# Fitting a minibinder to an ASCH domain

This site on an ASCH domain-containing protein from Alphaproteobacteria poses a mixed chemical problem. Aromatic rings and prolines lie close to acidic and basic side chains, so a binder has to cover nonpolar surface without stranding charges away from water. All structures and effects described here come from computation, not from experiment.

Target: MTVPPAATPCRALSIKQPWAHHIVCGRKDVENRSWNTAYRGTLLVHAARSTAEDPDLIRRLDLPLGGIVGAVDVVECVTDHPSPWFFGPIGWVLANPRPLPFTLCRGRLGLFTPDLTARQWETIAVALTAGAGAS

Starting binder, 66 residues: MKKEKRIKATMVNSQGELIPFEMSEEQFKRNIERMREEVAEDPEDKSLRKWLESLEAQFAEHLAKQ

Folding the sequences together gives this model.
Amino acid sequence: MTVPPAATPCRALSIKQPWAHHIVCGRKDVENRSWNTAYRGTLLVHAARSTAEDPDLIRRLDLPLGGIVGAVDVVECVTDHPSPWFFGPIGWVLANPRPLPFTLCRGRLGLFTPDLTARQWETIAVALTAGAGAS
Amino acid sequence: MKKEKRIKATMVNSQGELIPFEMSEEQFKRNIERMREEVAEDPEDKSLRKWLESLEAQFAEHLAKQ
């Protein structure tokens, strides 16, 4: 069964700052997890609310918290990868990083579908379509 | 006979979870070298420097156990 892209909600992953920023800017191209997934394609990057690890740095960089900040594509999950960001045991290989309009929402453990309004999803869908055509 | 040396350690991932990992010493050293280059290219990003320092500390601890 194929669902049209505009009608299909994307899954998200909650990630602490500054690592969410590094993913969205394209520096961090592997996400290390203890678990595998069959999920592929657009993954929304959710910046977790927590600043416990480095509150001064997060404030200085003016990094957003507690919402969606961008997207990547999950290309594959691997147990070995040459990226300096790969440590495993499972590396989620990420591609096509792009920023999205900040969208406040609650994060959850693991892959989740953000609880957004239809208007918020429409804004995200438009931004993803514009980003897919860019450069 | 001669096998690649390996490092087994635990890292805190980007979600704050402690996860075990295992990789070759050679790849771990290469990851450190590549991260040093990233820190040099963006010296104002203290988060990269802190990450590099944690990797260096893990490697030093590993070598002390050899």

At the outset, the binder's two strands and two helices all touch target F87, in a loop that also presents P84 and W85. The binder's S14 loop meets target K16 and E31, while its second helix lies against target P18, W19 and H22. Each design mutates the reference, meaning the best binder so far, and is compared with it.

## Design 1: Q15A + E38F

With Q15A + E38F, predicted affinity rises, and this becomes the reference. Binder A15 gives up glutamine's hydrogen bond to target R33. In the first helix, residue 38 trades a salt bridge with target R27 for packing against P84 and W85. Covering those rings plausibly outweighs exposed polar contacts, though the two mutations cannot be separated.

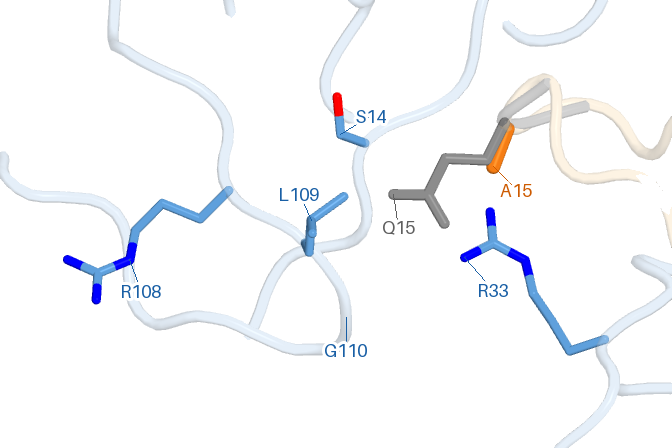
Q15A near target S14 and R33, with the old side chain gray, the new one orange and target residues blue. Each close-up shows one of several predicted models, with close polar atoms joined by dashes; only those that persist from model to model count as bonds in the text.

## Design 2: N13G + R34V + F38Q + D45E

N13G + R34V + F38Q + D45E leaves predicted affinity about level, so the reference stays. Binder G13 loses the hydrogen bond to target N32's backbone, Q38 only grazes the rings, and V34 still covers target P84. Binder E45 rests on target H22, no longer near the like charge of D54. Relief of that repulsion may offset the losses.

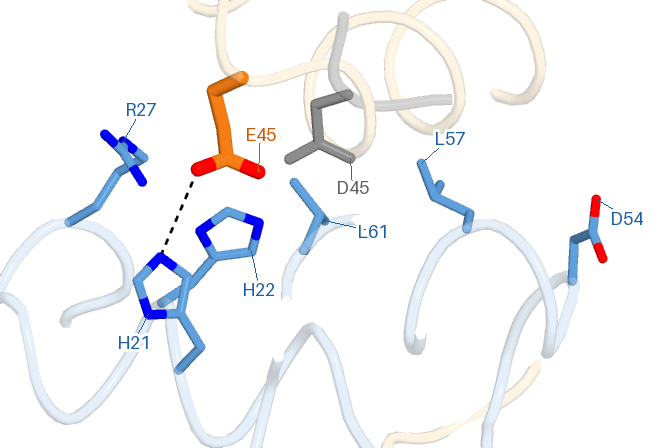
D45E beside target H22, R27, D54 and L57.

## Design 3: F21M + R34G + F38Y + S47N

Predicted affinity falls sharply with F21M + R34G + F38Y + S47N. Binder M21 still covers target F87, but G34 and Y38 largely let go of target P84. In the second helix, N47 loses serine's contacts with target P18, W19 and D54. Glycine may also destabilize the first helix, leaving several possible causes.

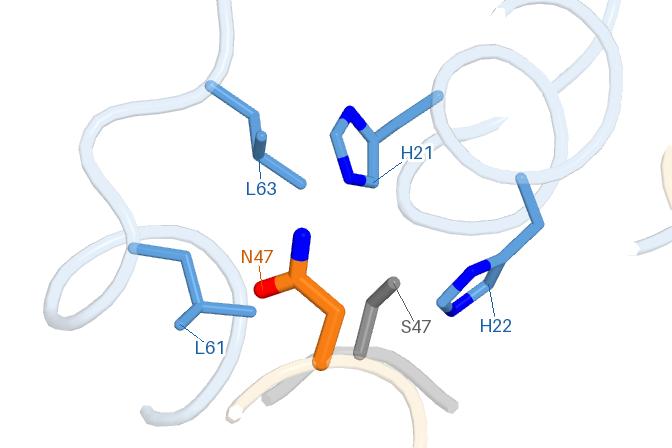
S47N near target H21, H22 and L61, with the old binder overlaid on the new pose.

## Design 4: F38L

F38L alone makes little difference to predicted affinity and is not kept. Leucine holds target W85 but leaves P84, and the binder shifts, losing the hydrogen bond from its Q27 to target H81's backbone while gaining contacts elsewhere. An aromatic ring at 38 appears dispensable.

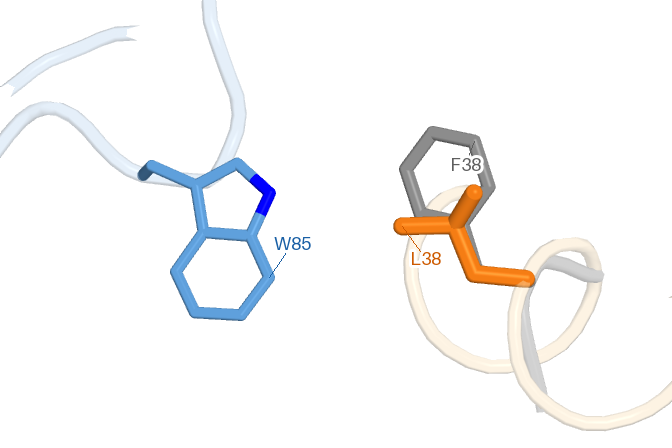
F38L beside target W85, with the old binder overlaid on the new pose.

## Design 5: V12L + G16D + Q27M + F38L

V12L + G16D + Q27M + F38L brings a large fall in predicted affinity. Binder D16 gains a salt bridge to target K16 but approaches the acidic E53. Binder M27 cannot hydrogen-bond to target H81, binder F28 leaves target F87, and residue 12 stays out of the interface. Since F38L was tolerated alone, the other mutations or their combination are the likelier cause.

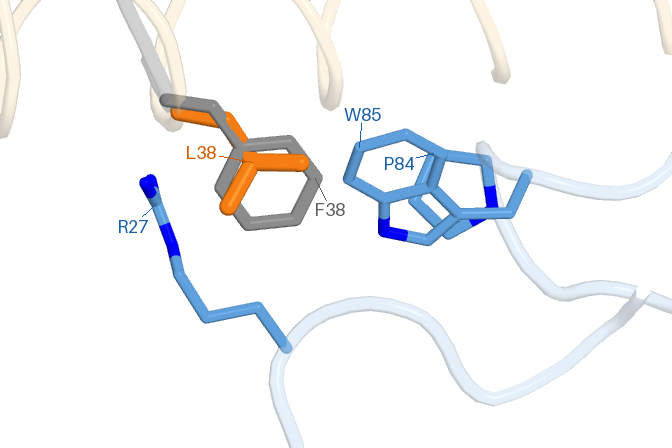
F38L among target R27, P84 and W85.

## Design 6: R34Y + M35E

After R34Y + M35E, predicted affinity falls steeply, and the binder cannot be placed reliably. These first-helix positions previously covered target P84 and W85. A carboxylate would be a poor substitute for methionine against tryptophan, and tyrosine may crowd the proline, but both explanations are conjecture.

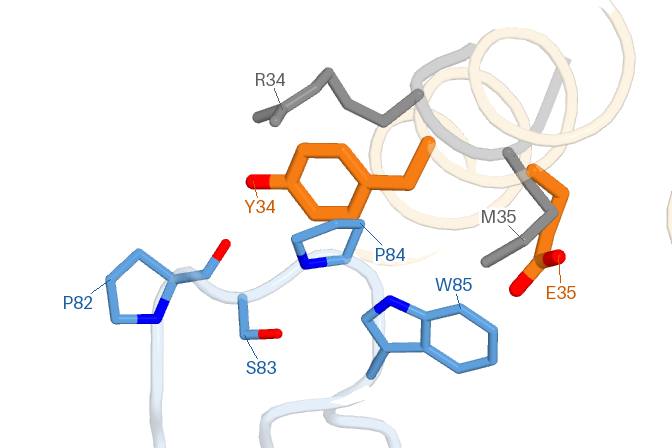
R34Y + M35E near target P84 and W85, with the variant overlaid on the earlier pose.

## Design 7: S14D + I19Y + M23W + D45W

For S14D + I19Y + M23W + D45W, predicted affinity falls a long way. The new aromatics make contacts: binder Y19 and W23 hydrogen-bond to the backbone of target G88 and F87, and W45 spreads across target P18, W19 and H22. Binder D14, however, puts a negative charge beside target E31, serine's former hydrogen-bond partner. That repulsion may dominate despite a new salt bridge to target R33.

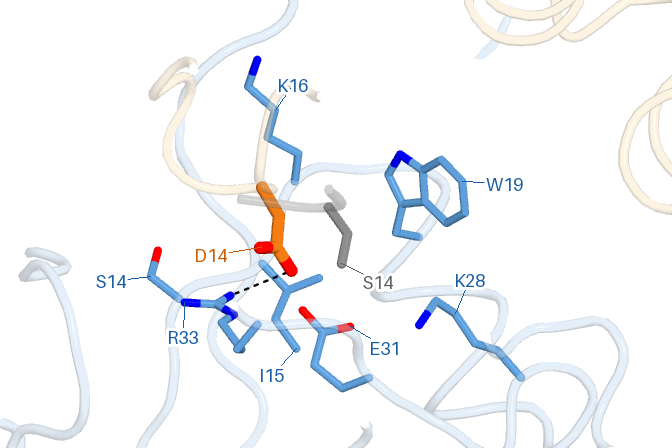
S14D among target K16, W19, E31 and R33.

## Design 8: Q27M + D45N

Q27M + D45N sends predicted affinity far down, leaving no trustworthy model of the complex. Binder Q27 had hydrogen-bonded to target H81, and D45 to target H22. Q27M has now appeared in two large falls, but design 4 lost the same H81 bond harmlessly, so that bond alone is an inadequate explanation.

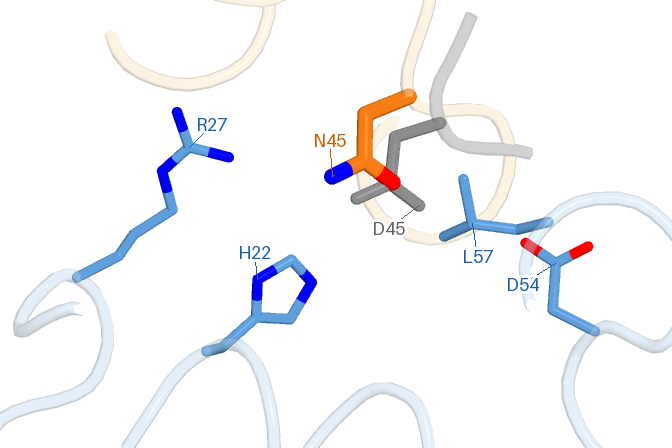
D45N near target H22, R27, D54 and L57.

## Design 9: F21A + M23I

Predicted affinity holds steady with F21A + M23I, and the reference is unchanged. On the second strand, even alanine at 21 touches target F87, while I23 reaches both F86 and F87. The branched neighbor may make up for the missing ring.

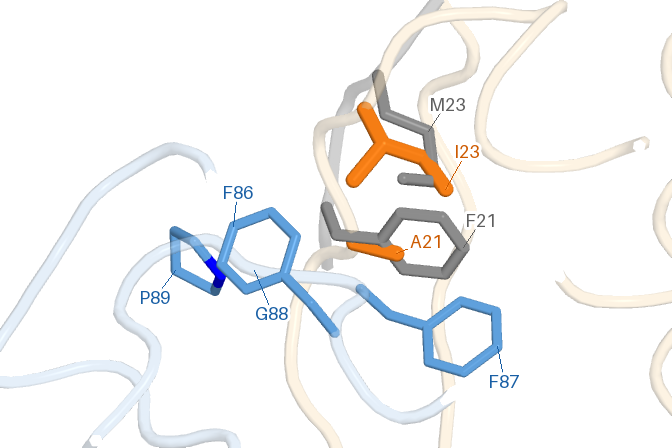
F21A + M23I against target F86, F87, G88 and P89.

## Design 10: S14Y + A15P + G16D + L48N

S14Y + A15P + G16D + L48N produces a steep fall in predicted affinity and no dependable pose. Tyrosine may not fit where binder S14 met target K16 and E31, and proline could distort that turn while D16 removes glycine's flexibility. Binder N48 also substitutes a polar amide for the leucine that covered target W19 and W85.

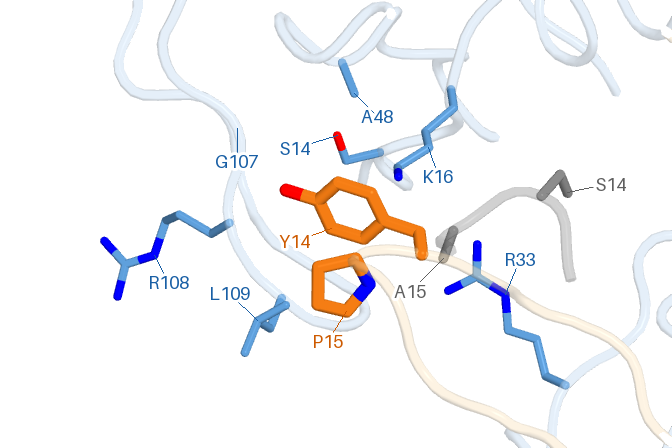
S14Y + A15P near target S14, K16 and R33, with the variant overlaid on the earlier pose.

## Design 11: Q27W + S47E

With Q27W + S47E, predicted affinity falls. Binder W27 exchanges the target H81 hydrogen bond for packing on F87, which binder F28 vacates. Binder E47 keeps target P18 and W19 but loses its backbone bond to D54 and approaches E53. This acidic edge probably disfavors a carboxylate here.

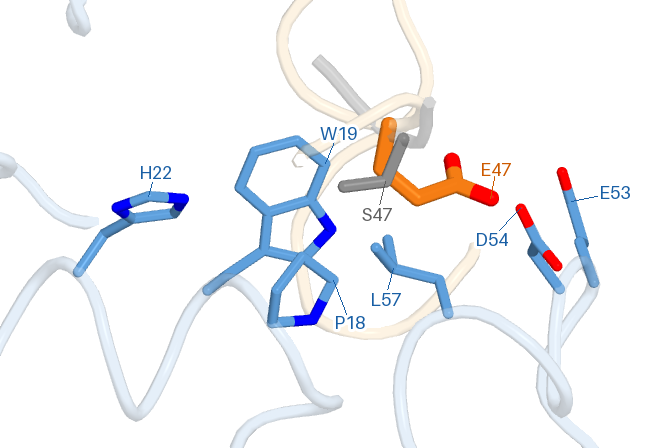
S47E among target P18, W19, E53, D54 and L57.

## Design 12: S47A

S47A on its own raises predicted affinity and gives a new reference. Alanine keeps serine's contacts with target P18 and W19 and the backbone hydrogen bond to D54, and now also packs against D54. A methyl group probably fits this spot without the cost of shielding a hydroxyl from water, and alanine also favors helix formation.

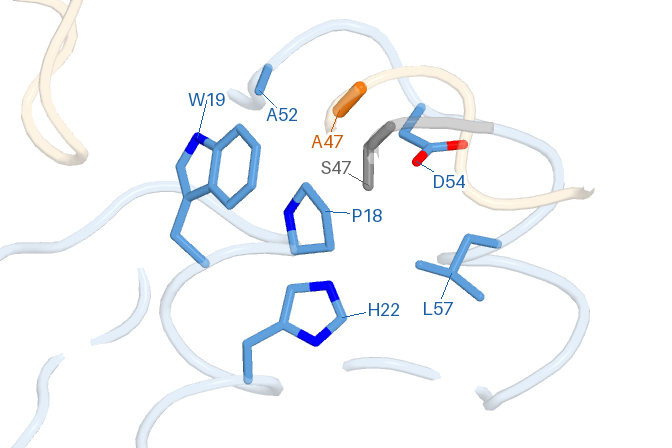
S47A beside target P18, W19 and D54.

## Design 13: M11I + F21V + R34S + W51F

Predicted affinity rises with M11I + F21V + R34S + W51F, and all four are carried forward. Binder I11, V21 and F51 keep hold of target F87, with V21 adding G88 and F51 releasing W19 and W85. Binder S34 still touches target P84. More compact side chains may let the binder settle closer, consistent with new contacts from its S14 to target I15 and E31, but no single mutation can be credited.

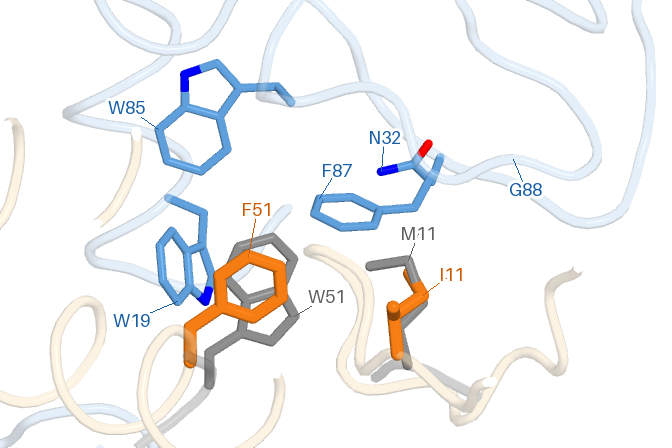
W51F + M11I around target W19, N32, W85 and F87.

## Design 14: G16Y + A47N

Under G16Y + A47N, predicted affinity falls. Binder Y16 adds packing on target K16, A52 and E53, whereas N47 loses alanine's contacts with E53 and D54, including the backbone bond. As in designs 3 and 11, a larger residue at 47 accompanies loss of that bond, suggesting limited room, although tyrosine may contribute.

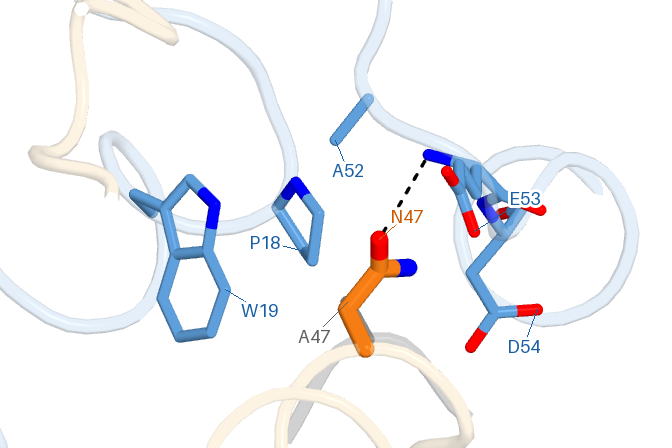
A47N near target P18, W19, E53 and D54.

## Design 15: S14G + I19L + S34V + M35L

S14G + I19L + S34V + M35L barely moves predicted affinity and is set aside. Binder G14 loses serine's side-chain contacts but retains backbone hydrogen bonds to target K16 and E31, which may be what matters most there. Binder L19 adds target N32, V34 stays on P84, and L35 keeps W85 while swapping P84 for F87.

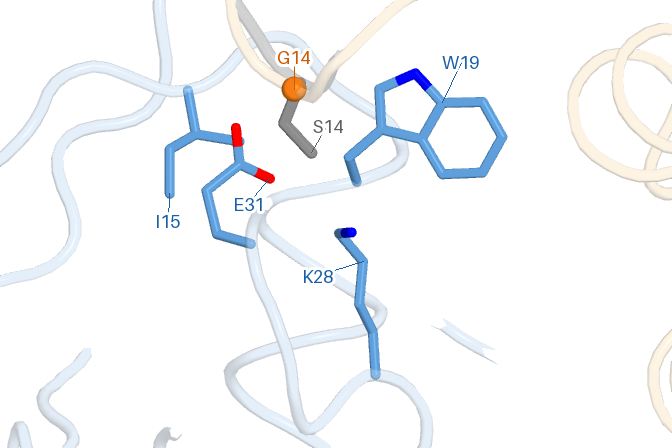
S14G near target I15, W19 and E31.

## Design 16: I11V + N13L + V21A + K46L

A large fall in predicted affinity follows I11V + N13L + V21A + K46L. Binder V11 and A21 keep target F87 but release N32 and G88, respectively. Binder L13 cannot hydrogen-bond to target N32, and L46 forfeits the salt bridge to target D56. Earlier designs tolerated A21 and loss of the N13 bond, so the salt bridge or the accumulated losses may be responsible.

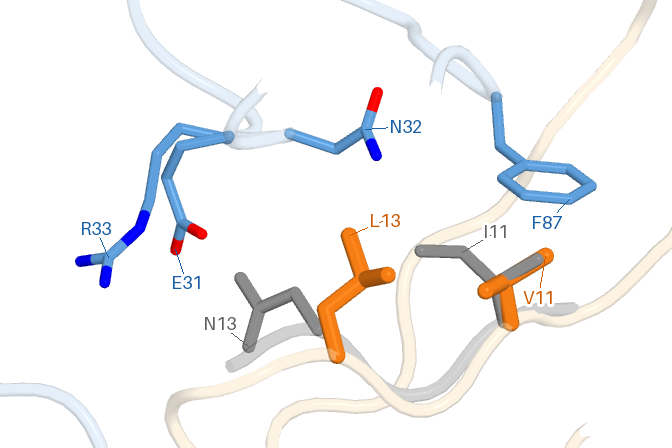
N13L + I11V beside target E31, N32, R33 and F87.

## Design 17: V21F

Restoring the ring with V21F leaves predicted affinity essentially unchanged, so valine stays. Both side chains pack on target F87 and G88. The extra bulk seems to buy nothing, which also suggests that F21V was not the main source of the rise in design 13.

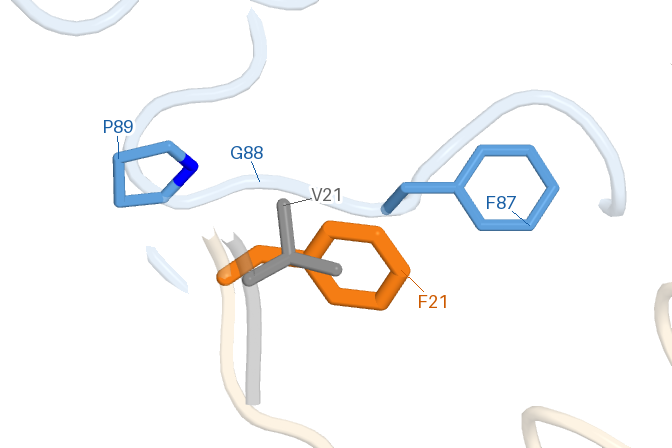
V21F against target F87, G88 and P89.

## Design 18: G16D + I19V + D42Q + F51L

G16D + I19V + D42Q + F51L has no clear effect on predicted affinity, and the reference stands. Binder D16 forms a salt bridge with target K16, V19 keeps P89 but loses R33, and Q42 remains peripheral. Binder L51 moves from target F87 to W19. Gains and losses may cancel, and D16 is evidently tolerable in this setting.

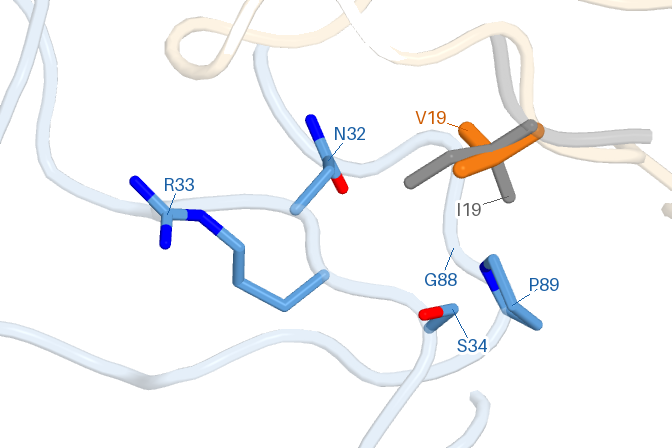
I19V near target N32, R33 and P89.

## What this target wants from a binder

The best binder is design 13, which carries M11I + Q15A + F21V + R34S + E38F + S47A + W51F. Its interface is modelled with confidence, and its predicted affinity is far above that of the start.

Final binder: MKKEKRIKATIVNSAGELIPVEMSEEQFKRNIESMREFVAEDPEDKALRKFLESLEAQFAEHLAKQ

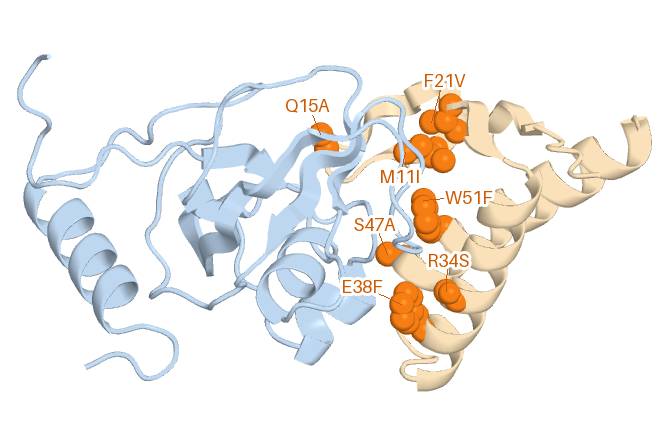
The final complex, with the target pale blue, the binder pale orange and side chains that differ from the start as orange spheres.

The predictions favor a nonpolar cradle for target F87, built from binder positions 11, 21, 23, 28, 51 and 55. Moderate size suffices, with valine serving as well as phenylalanine at 21. Target P84 and W85 suit hydrophobic side chains at binder 35 and 38, while binder L48 covers target W19 and W85.

The clearest single preference is alanine at binder 47, against target P18, W19 and D54. Binder 14 appears to need a small, uncharged residue whose backbone can reach target K16 and E31. Binder Q27 and the salt bridge from binder K46 to target D56 are worth keeping, although neither was tested alone.

The predictions argue against larger polar residues at binder 47, bulk at 14, and acids at 14, 35 or 47, where they would face target carboxylates or rings. Those warnings come from combined mutations and remain inferences. Adding large aromatics simply to make more contacts is not favored either: the computed gains mostly accompany compact side chains that preserve the backbone hydrogen bonds.